Designing a minibinder against dCTP deaminase

The target is dCTP deaminase: MILSDEEIKRLIEEKDLIKNFIDLDIQLQPASFDLTLAKVFEFESNGSLDFDNSERKIAERKEIEFKNDWVFLKEGSYLIMFNEIVKIPKDLIALVRPRSSLLRNGASIFSSLWDPGYEGRSLVLLVVFNENGIKLKKNARIAQMIFLKLEEESRKEYRGIYQKENV

The starting binder is: NDNLTPQERVVMEMGEDLQDKIAMLQRYEQKARERGNPAKERRIRAFRENVEQEAEQHQAAMEQLQQ

Structure prediction before any mutation:
């Protein structure tokens, strides 16, 4: 059900499951893959959601630049981008969880499911609850991705607006 | 538990991570309450309640798989 390190490694080699990682040996875990911090954004506008996406608006974002490879984030909500590009096969989904060090610093990641057929350099919500803020270094390992095998291959493929995002 | 497969261990760790997230949110929720900041307290509570729902769903799924 959940892919092991050998299955993840095989799919990296055979199907480009994950690209643009920094160090395979460090990032590959027994049943997950560590994701690294590429960019941080703050939100610049409202957004909207509806049933059929005809009135969907994705909030504008503004990049917060690293200074000497570090960024200081005060309490708030941010969008973060990983370095890694993931390409989810039709028989898998993926989920992301924060590393425990992030939680111990009073911050966490909130994300949704990665659909079968998705390919992209993904973004997730980061919320900093710590009033003293947090410092994040460029390329910090901040999250872990796990891969779950579907019982049957998906008949639908991902056709959302995020396909090939940030690639 | 030495009898867990790597897959079972990851699923169990996901449940523990959800509990750790709840504990962190509870701590900052209490700090906001103590400092008299009800807007921040409500915001943190909303995150905590969502994570608690996720944890309940995870626990229910774990119990079904173990039967």
């Amino acid at each position: 059900m959940i892919l092991s390190d050998e299955e993840i490694k095989r799919l990296i080699e055979e199907k480009d499951l994950i690209k643009n990682f920094i160090d395979l040996d460090i990032q590959l875990q027994p049943a997950s893959f560590d994701l690294t911090l590429a960019k941080v954004f703050e939100f610049e506008s409202n957004g909207s959601l509806d049933f059929d996406n005809s009135e969907r608006k994705i909030a504008e974002r503004k990049e917060i630049e690293f200074k000497n490879d570090w960024v200081f984030l005060k309490e708030g909500s941010y969008l973060i981008m990983f370095n890694e590009i993931v390409k989810i096969p039709k028989d898998l989904i993926a989920l992301v969880r924060p590393r425990s060090s992030l939680l111990r610093n009073g911050a966490s990641i909130f994300s949704s499911l990665w659909d079968p057929g998705y390919e992209g350099r993904s973004l997730v919500l980061l919320v900093v609850f710590n009033e003293n803020g947090i410092k994040l270094k460029k390329n910090a390992r901040i999250a872990q991705m796990i891969f779950l095998k579907l019982e049957e291959e998906s008949r639908k493929e991902y056709r959302g607006i995020y396909q090939k995002e940030n690639v | 538990n030495d009898n867990l497969t790597p897959q079972e261990r990851v699923v169990m760790e996901m449940g523990e991570d959800l509990q750790d997230k709840i504990a962190m949110l509870q701590r900052y929720e209490q700090k906001a309450r103590e400092r008299g900041n009800p807007a921040k307290e409500r915001r943190i509570r909303a995150f905590r309640e969502n994570v608690e729902q996720e944890a309940e769903q995870h626990q229910a799924a774990m119990e079904q798989l173990q039967q």

All structures and outcomes here come from computational predictions of the binding interface, not from measurements.

What is the predicted binding outcome of V11M+F47A, with the starting binder as the template? Binding is impaired. On the binder's second helix, F47 rests against the target's F110, V127 and F129, while V11 on the first helix only grazes target I2. The new design has no reliable pose, plausibly because alanine leaves that hydrophobic patch uncovered.

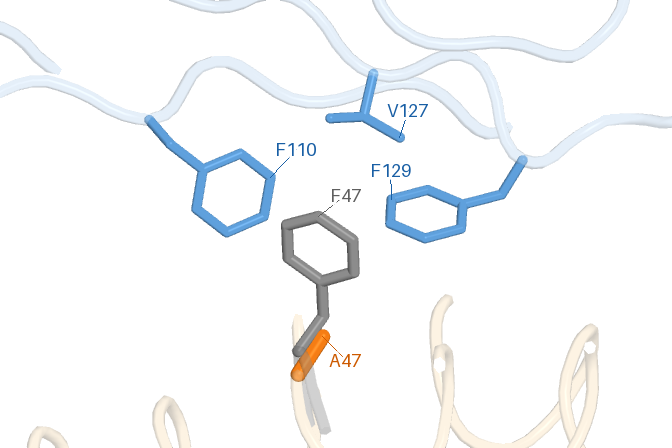
F47A beside target F110, V127 and F129, with the old side chain gray, the new one orange and target residues blue. Here and below, any dashes link polar atoms that lie close in one sampled model; the text goes by what most predictions agree on, which may be fewer bonds.

How does E13F+K21F fare against the template? It is predicted to fare far worse. Binder E13 forms a salt bridge with target R97, and binder K21 lies against the target's L103, S108 and F110 while hydrogen bonding to the backbone of I109. Phenylalanine side chains can make neither polar link, which may be why no clear binding mode emerges.

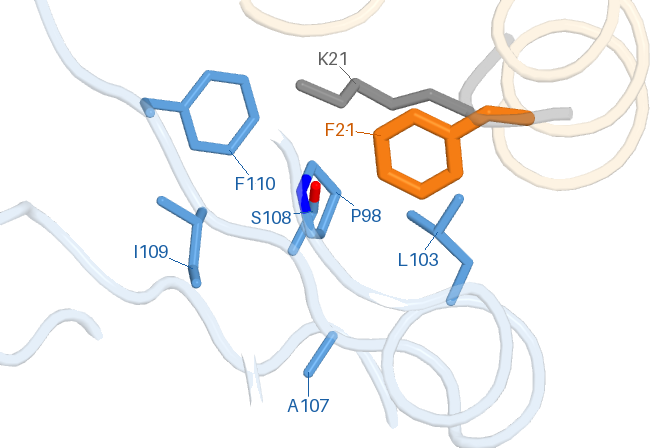
K21F laid onto the earlier design's pose, near target L103, S108, I109 and F110.

How does Q7L+Y28Q+R35Y stack up against the template? It is far behind in predicted binding. Along the first helix, Q7 hydrogen bonds to the backbone of target I2, Y28 covers target G106, F129 and N130, and R35 pairs with target E131. With all three replaced and the new placement uncertain, none can be singled out.

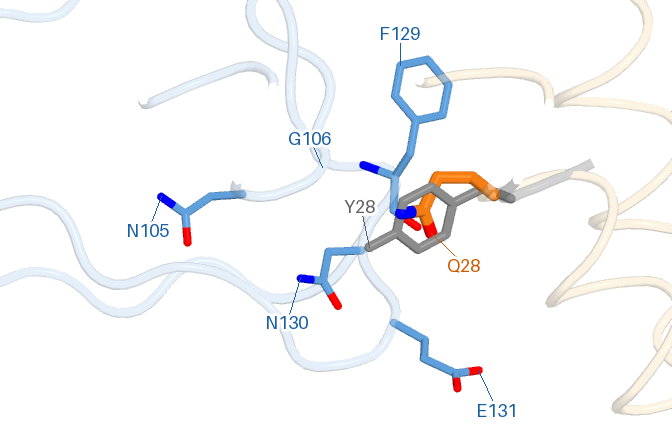
Y28Q near target G106, F129 and N130.

If K40R+F47Y were built, would it beat the template? Probably not; it is predicted to fall short. Binder K40 forms salt bridges with target E75 and E131, and F47 sits on the hydrophobic patch. These changes preserve both charge and ring, so shape or the added hydroxyl may matter, but there are no dependable new contacts to explain the loss.

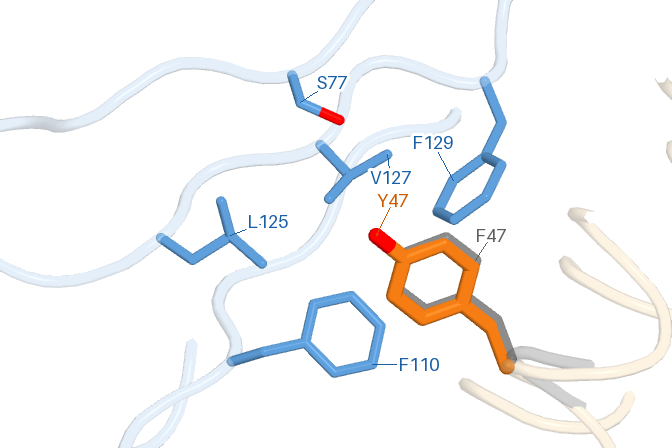
F47Y near target S77, F110, V127 and F129.

What does K31V+K40Y do to binding? It is predicted to impair it greatly. Binder K31 only brushes target E131, whereas K40 engages both that glutamate and target E75. The design finds no settled position, perhaps because it removes two positive charges facing an acidic part of the target.

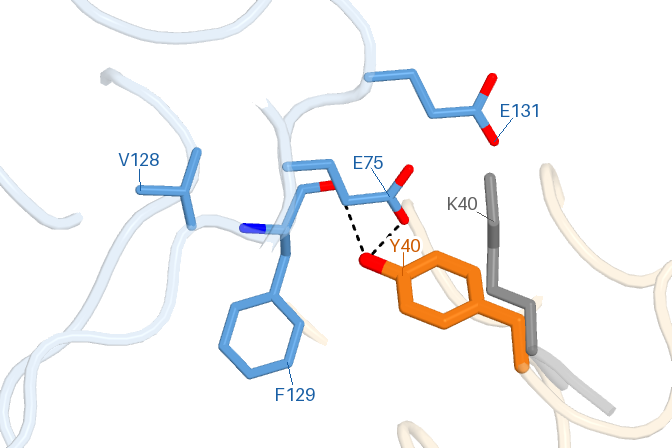
K40Y near target E75, F129 and E131.

How does Q7Y+K21M fare against the template? It fares worse in the prediction. Both original side chains hydrogen bond to the target's backbone, Q7 at I2 and K21 at I109. Methionine has roughly lysine's reach but lacks its amino group, a possible cause that the uncertain pose cannot confirm.

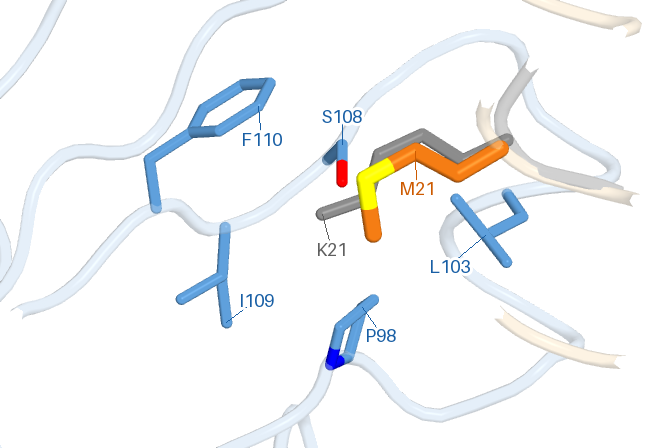
K21M near target L103, S108, I109 and F110.

Where does Q7I+K21L stand relative to the template? Its computed binding is far behind, with no trustworthy pose. The same two binder positions now carry branched hydrocarbons that cannot hydrogen bond to target I2 or I109. This suggests that at least one site needs a polar partner.

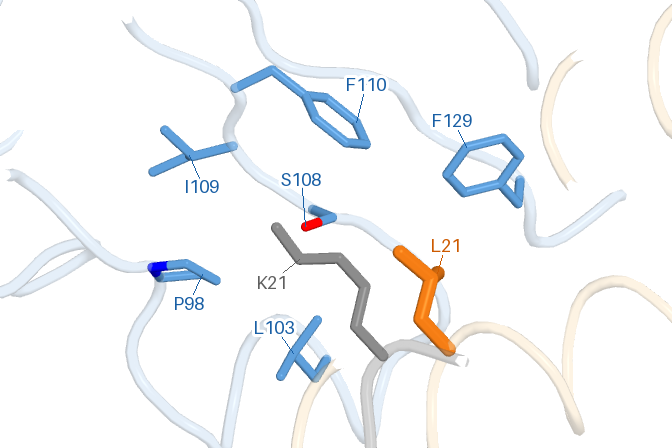
K21L near target L103, S108, I109 and F110.

Would D17P+D20N beat the template? Probably not; it is expected to fall far short. Binder D17 forms a salt bridge with target R97, while D20 skims target L103. The design cannot be placed with confidence. Besides removing charge, it puts a proline inside the first helix, which may distort the binding face.

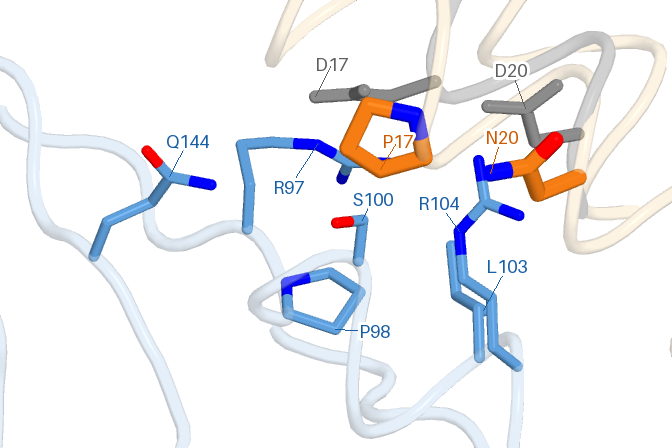
D17P+D20N near target R97, L103 and R104.

What is the binding outcome of M14Y+D17E+I44L? Predicted binding is impaired. In the template, M14 meets target I146, D17 pairs with target R97, and I44 leans on target F129. A bulkier ring, a longer acid or different branching could each disturb the fit, but the modelled complex is too uncertain to say which does.

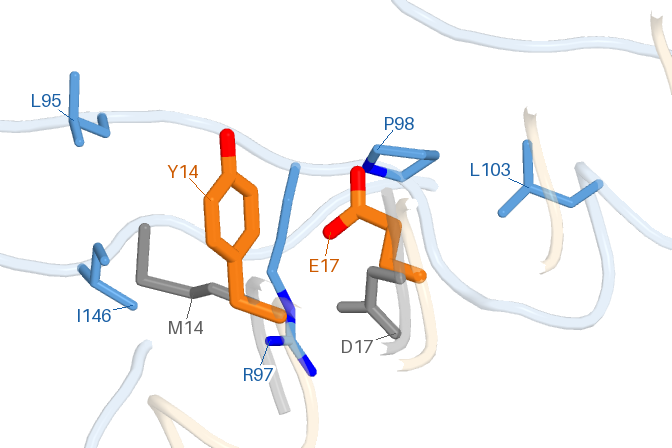
M14Y+D17E near target L95, R97 and I146.

How does V10L+K21Q fare against the template? It is predicted to fare better, and becomes the new template. Binder L10 keeps valine's contacts with target I2 and A31. Binder Q21 still touches target L103, but trades lysine's links to target I109 and F110 for hydrogen bonds to target R97 and S108. Binder D17 meanwhile loses its salt bridge with that arginine. A neutral amide may suit an arginine neighbour better than lysine does, though the larger leucine could also contribute.

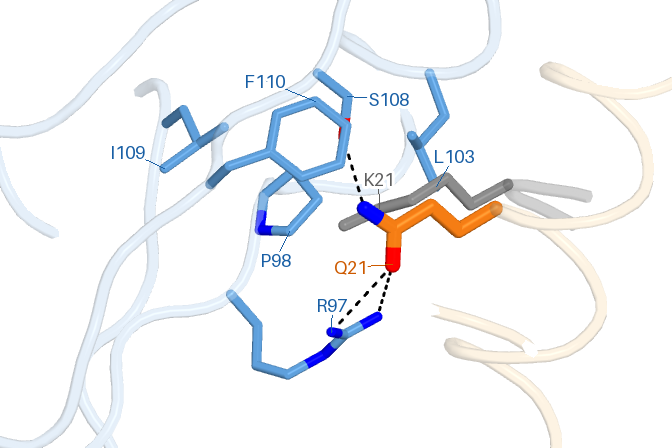
K21Q near target R97, L103, S108 and I109.

How does L18F+M24Q stack up against this template? It is modelled far behind, without a convincing pose. Binder L18 lies along target R97, and M24 nestles against target L103, G106 and F129. The ring may crowd the arginine, while glutamine brings a polar end to a largely nonpolar site.

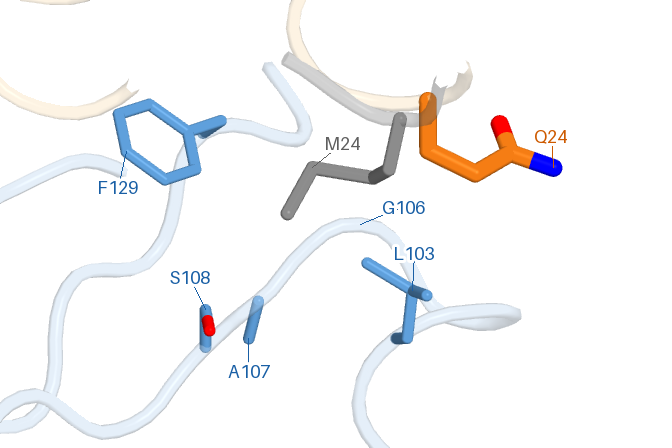
M24Q near target L103, G106 and F129.

If Q7W+M24L+R35K were built, would it beat the template? Probably not; predicted binding falls far short. Binder Q7 touches target M1 and I2, making a hydrogen bond that bulky tryptophan may not reproduce. Leucine keeps position 24 hydrophobic and lysine keeps a positive charge for target E131, yet no firm arrangement emerges, so shape may matter too.

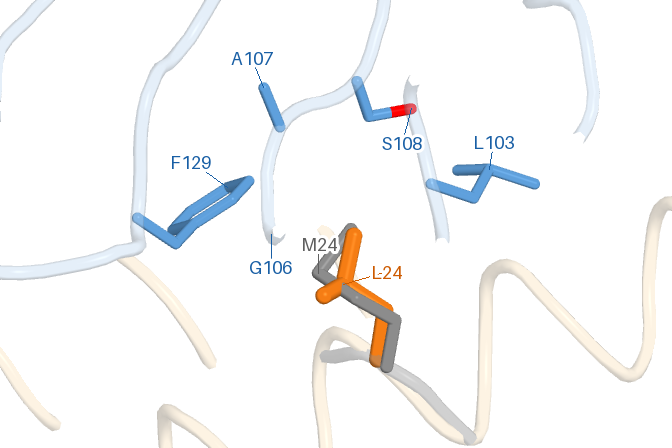
M24L near target L103, G106 and F129.

What does D20I+M24W do to binding? The prediction is a large impairment. Binder D20 makes only glancing contact with target L103, but M24 fits against target L103, G106 and F129. Tryptophan may be too large for that space, although the new contacts are unresolved.

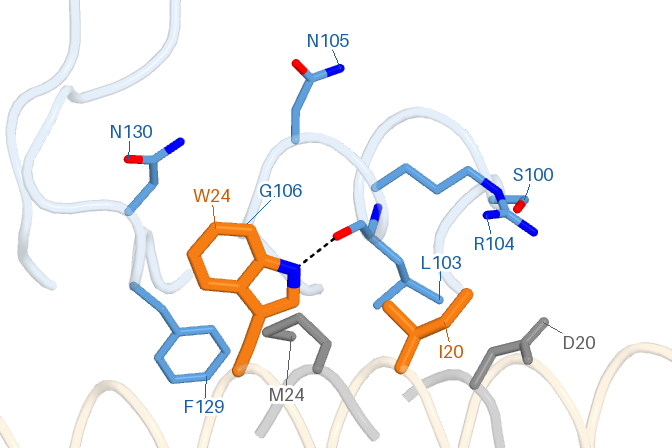
D20I+M24W near target L103, R104, G106 and F129.

How does M24Q+R35I fare against the template? It fares far worse in computed binding, with no definite pose. Glutamine again replaces the methionine beside target L103 and F129, and isoleucine cannot form R35's salt bridge with target E131. The repeated losses hint that a slender, flexible hydrophobe suits binder position 24, though no design isolates it.

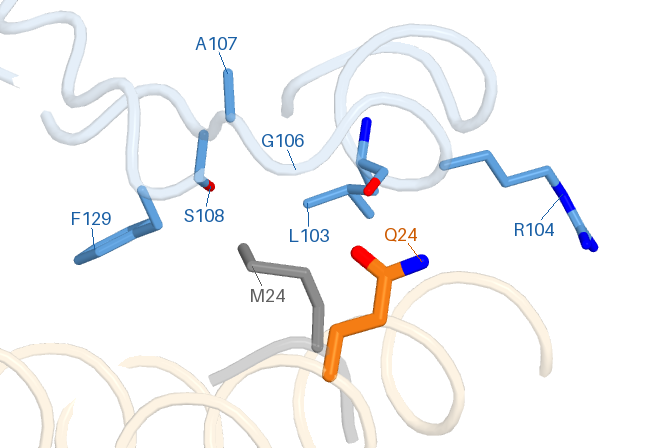
M24Q near target L103, G106, S108 and F129.

Where does M14R+R35H+K40Q stand against the template? It is predicted to be far behind. Binder R35 and K40 supply salt bridges to the target's E75 and E131 region, while M14 lightly touches target I2, L95 and I146. Removing charge from the acidic region and adding it by a hydrophobic one may explain why the design does not dock convincingly.

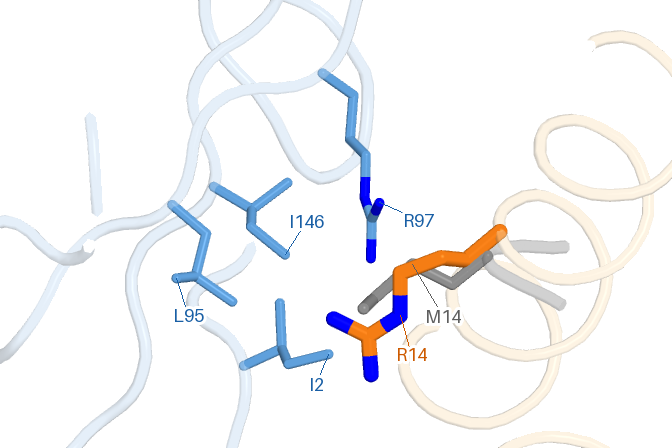
M14R near target I2, L95, R97 and I146.

Would D17G+R35Q beat the template? Most likely yes, by the prediction, and both changes are carried forward. Binder D17 by now only skirts target R97, L103 and Q144, and G17 remains lightly in touch with the first two. Binder Q35 replaces the salt bridge to target E131 with a hydrogen bond. The aspartate seems dispensable, but these contacts do not clearly explain the gain.

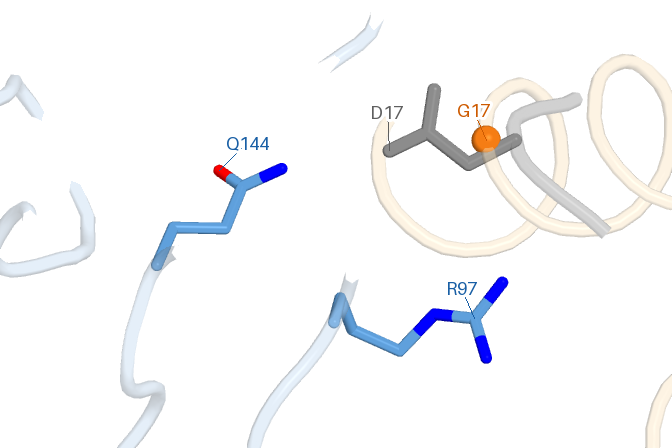
D17G near target R97 and Q144.

What is the binding outcome of Y28T+F47M on this template? Modelled binding is greatly impaired. Binder Y28 and F47 reach target F129 from different helices, with Y28 also covering target G106 and N130, and F47 target F110 and V127. The pose becomes doubtful, plausibly because neither replacement offers the broad surface of a ring.

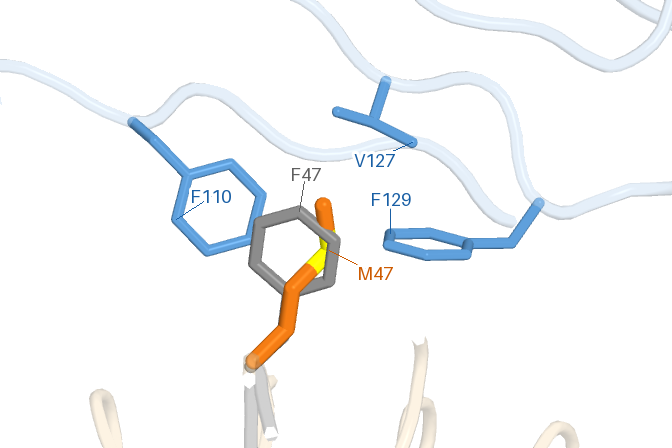
F47M near target F110, V127 and F129.

How does Q21M+Y28L+K31Y fare against the template? It is expected to fare far worse. Binder Q21 hydrogen bonds to target R97 and S108, Y28 lies over target F129, and K31 now forms a salt bridge with target E131. The design gives up an amide, that ring and a charge together, and has no credible pose to show which matters most.

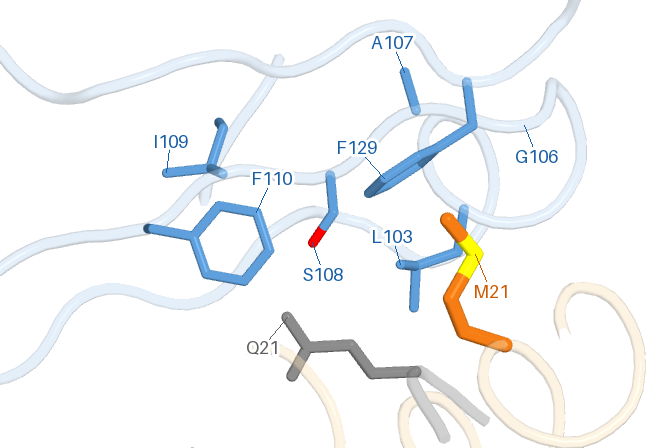
Q21M near target L103, S108, I109 and F110.

How does R43F+I44T+A46G stack up against the template? It is ahead in predicted binding, and all three changes are kept. Binder R43 hydrogen bonds to target S77, whereas F43 lies against target V127 and F129. Binder T44 keeps isoleucine's contact with target F129, and position 46 has no steady contact before or after. Nearby, binder K40 gains packing against target E75 and a hydrogen bond to the backbone of target F129, and binder F47 reaches target L125. Fuller coverage of the hydrophobic patch is a plausible reason, though the changes are not tested separately.

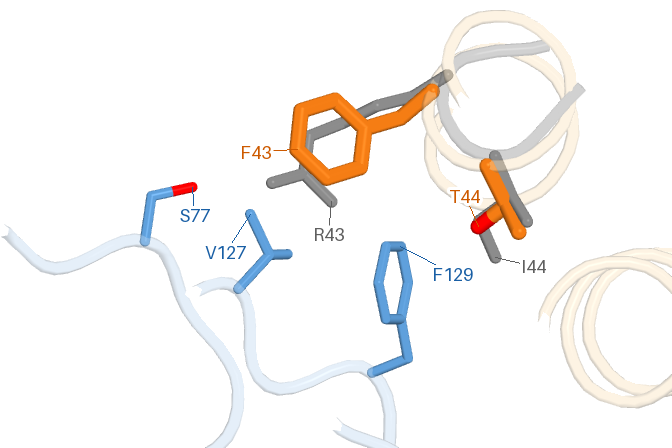
R43F+I44T near target S77, V127 and F129.

The best design overall carries V10L+D17G+K21Q+R35Q+R43F+I44T+A46G. Its interface is confidently modelled, and it is predicted to bind far better than the starting binder.

Its sequence is: NDNLTPQERLVMEMGEGLQDQIAMLQRYEQKAREQGNPAKERFTRGFRENVEQEAEQHQAAMEQLQQ

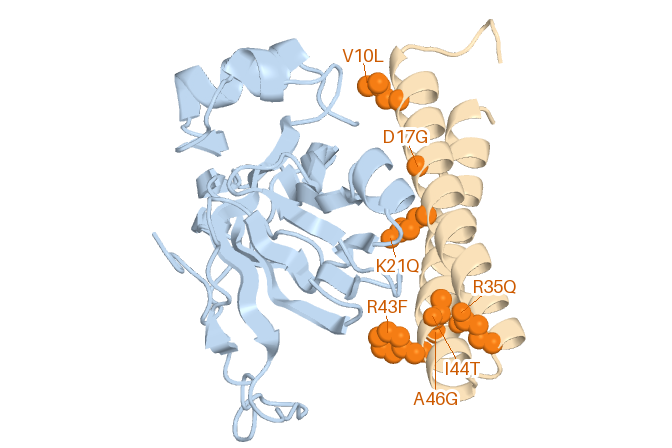
The whole final complex, with the target pale blue, the binder pale orange and side chains that differ from the start as orange spheres.

What does this target want from a binder? The predictions favor a hydrophobic cluster around target F129, built from M24, L25 and Y28 on the binder's first helix and F43 and F47 on its second, with threonine tolerated at 44. Beside it they favor a neutral polar side chain at binder position 21, where glutamine in the final model hydrogen bonds to target R97, S108 and the backbone of I109. Binder L18 and the backbone of G17 also meet that arginine.

At one end of the interface, the predictions favor binder Q7 for hydrogen bonding to the backbone of target I2, with a hydrophobic L10 alongside. At the other, they favor lysines at binder positions 31 and 40 facing the target's acidic E75 and E131 region, while position 35 can be neutral.

Because the changes always come in groups, what to avoid remains an inference. The predictions disfavor designs with hydrophobic replacements at binder position 7 or 21, substitutes for M24, Y28, K40 or F47, tyrosine or arginine at 14, or a proline in the middle of the first helix.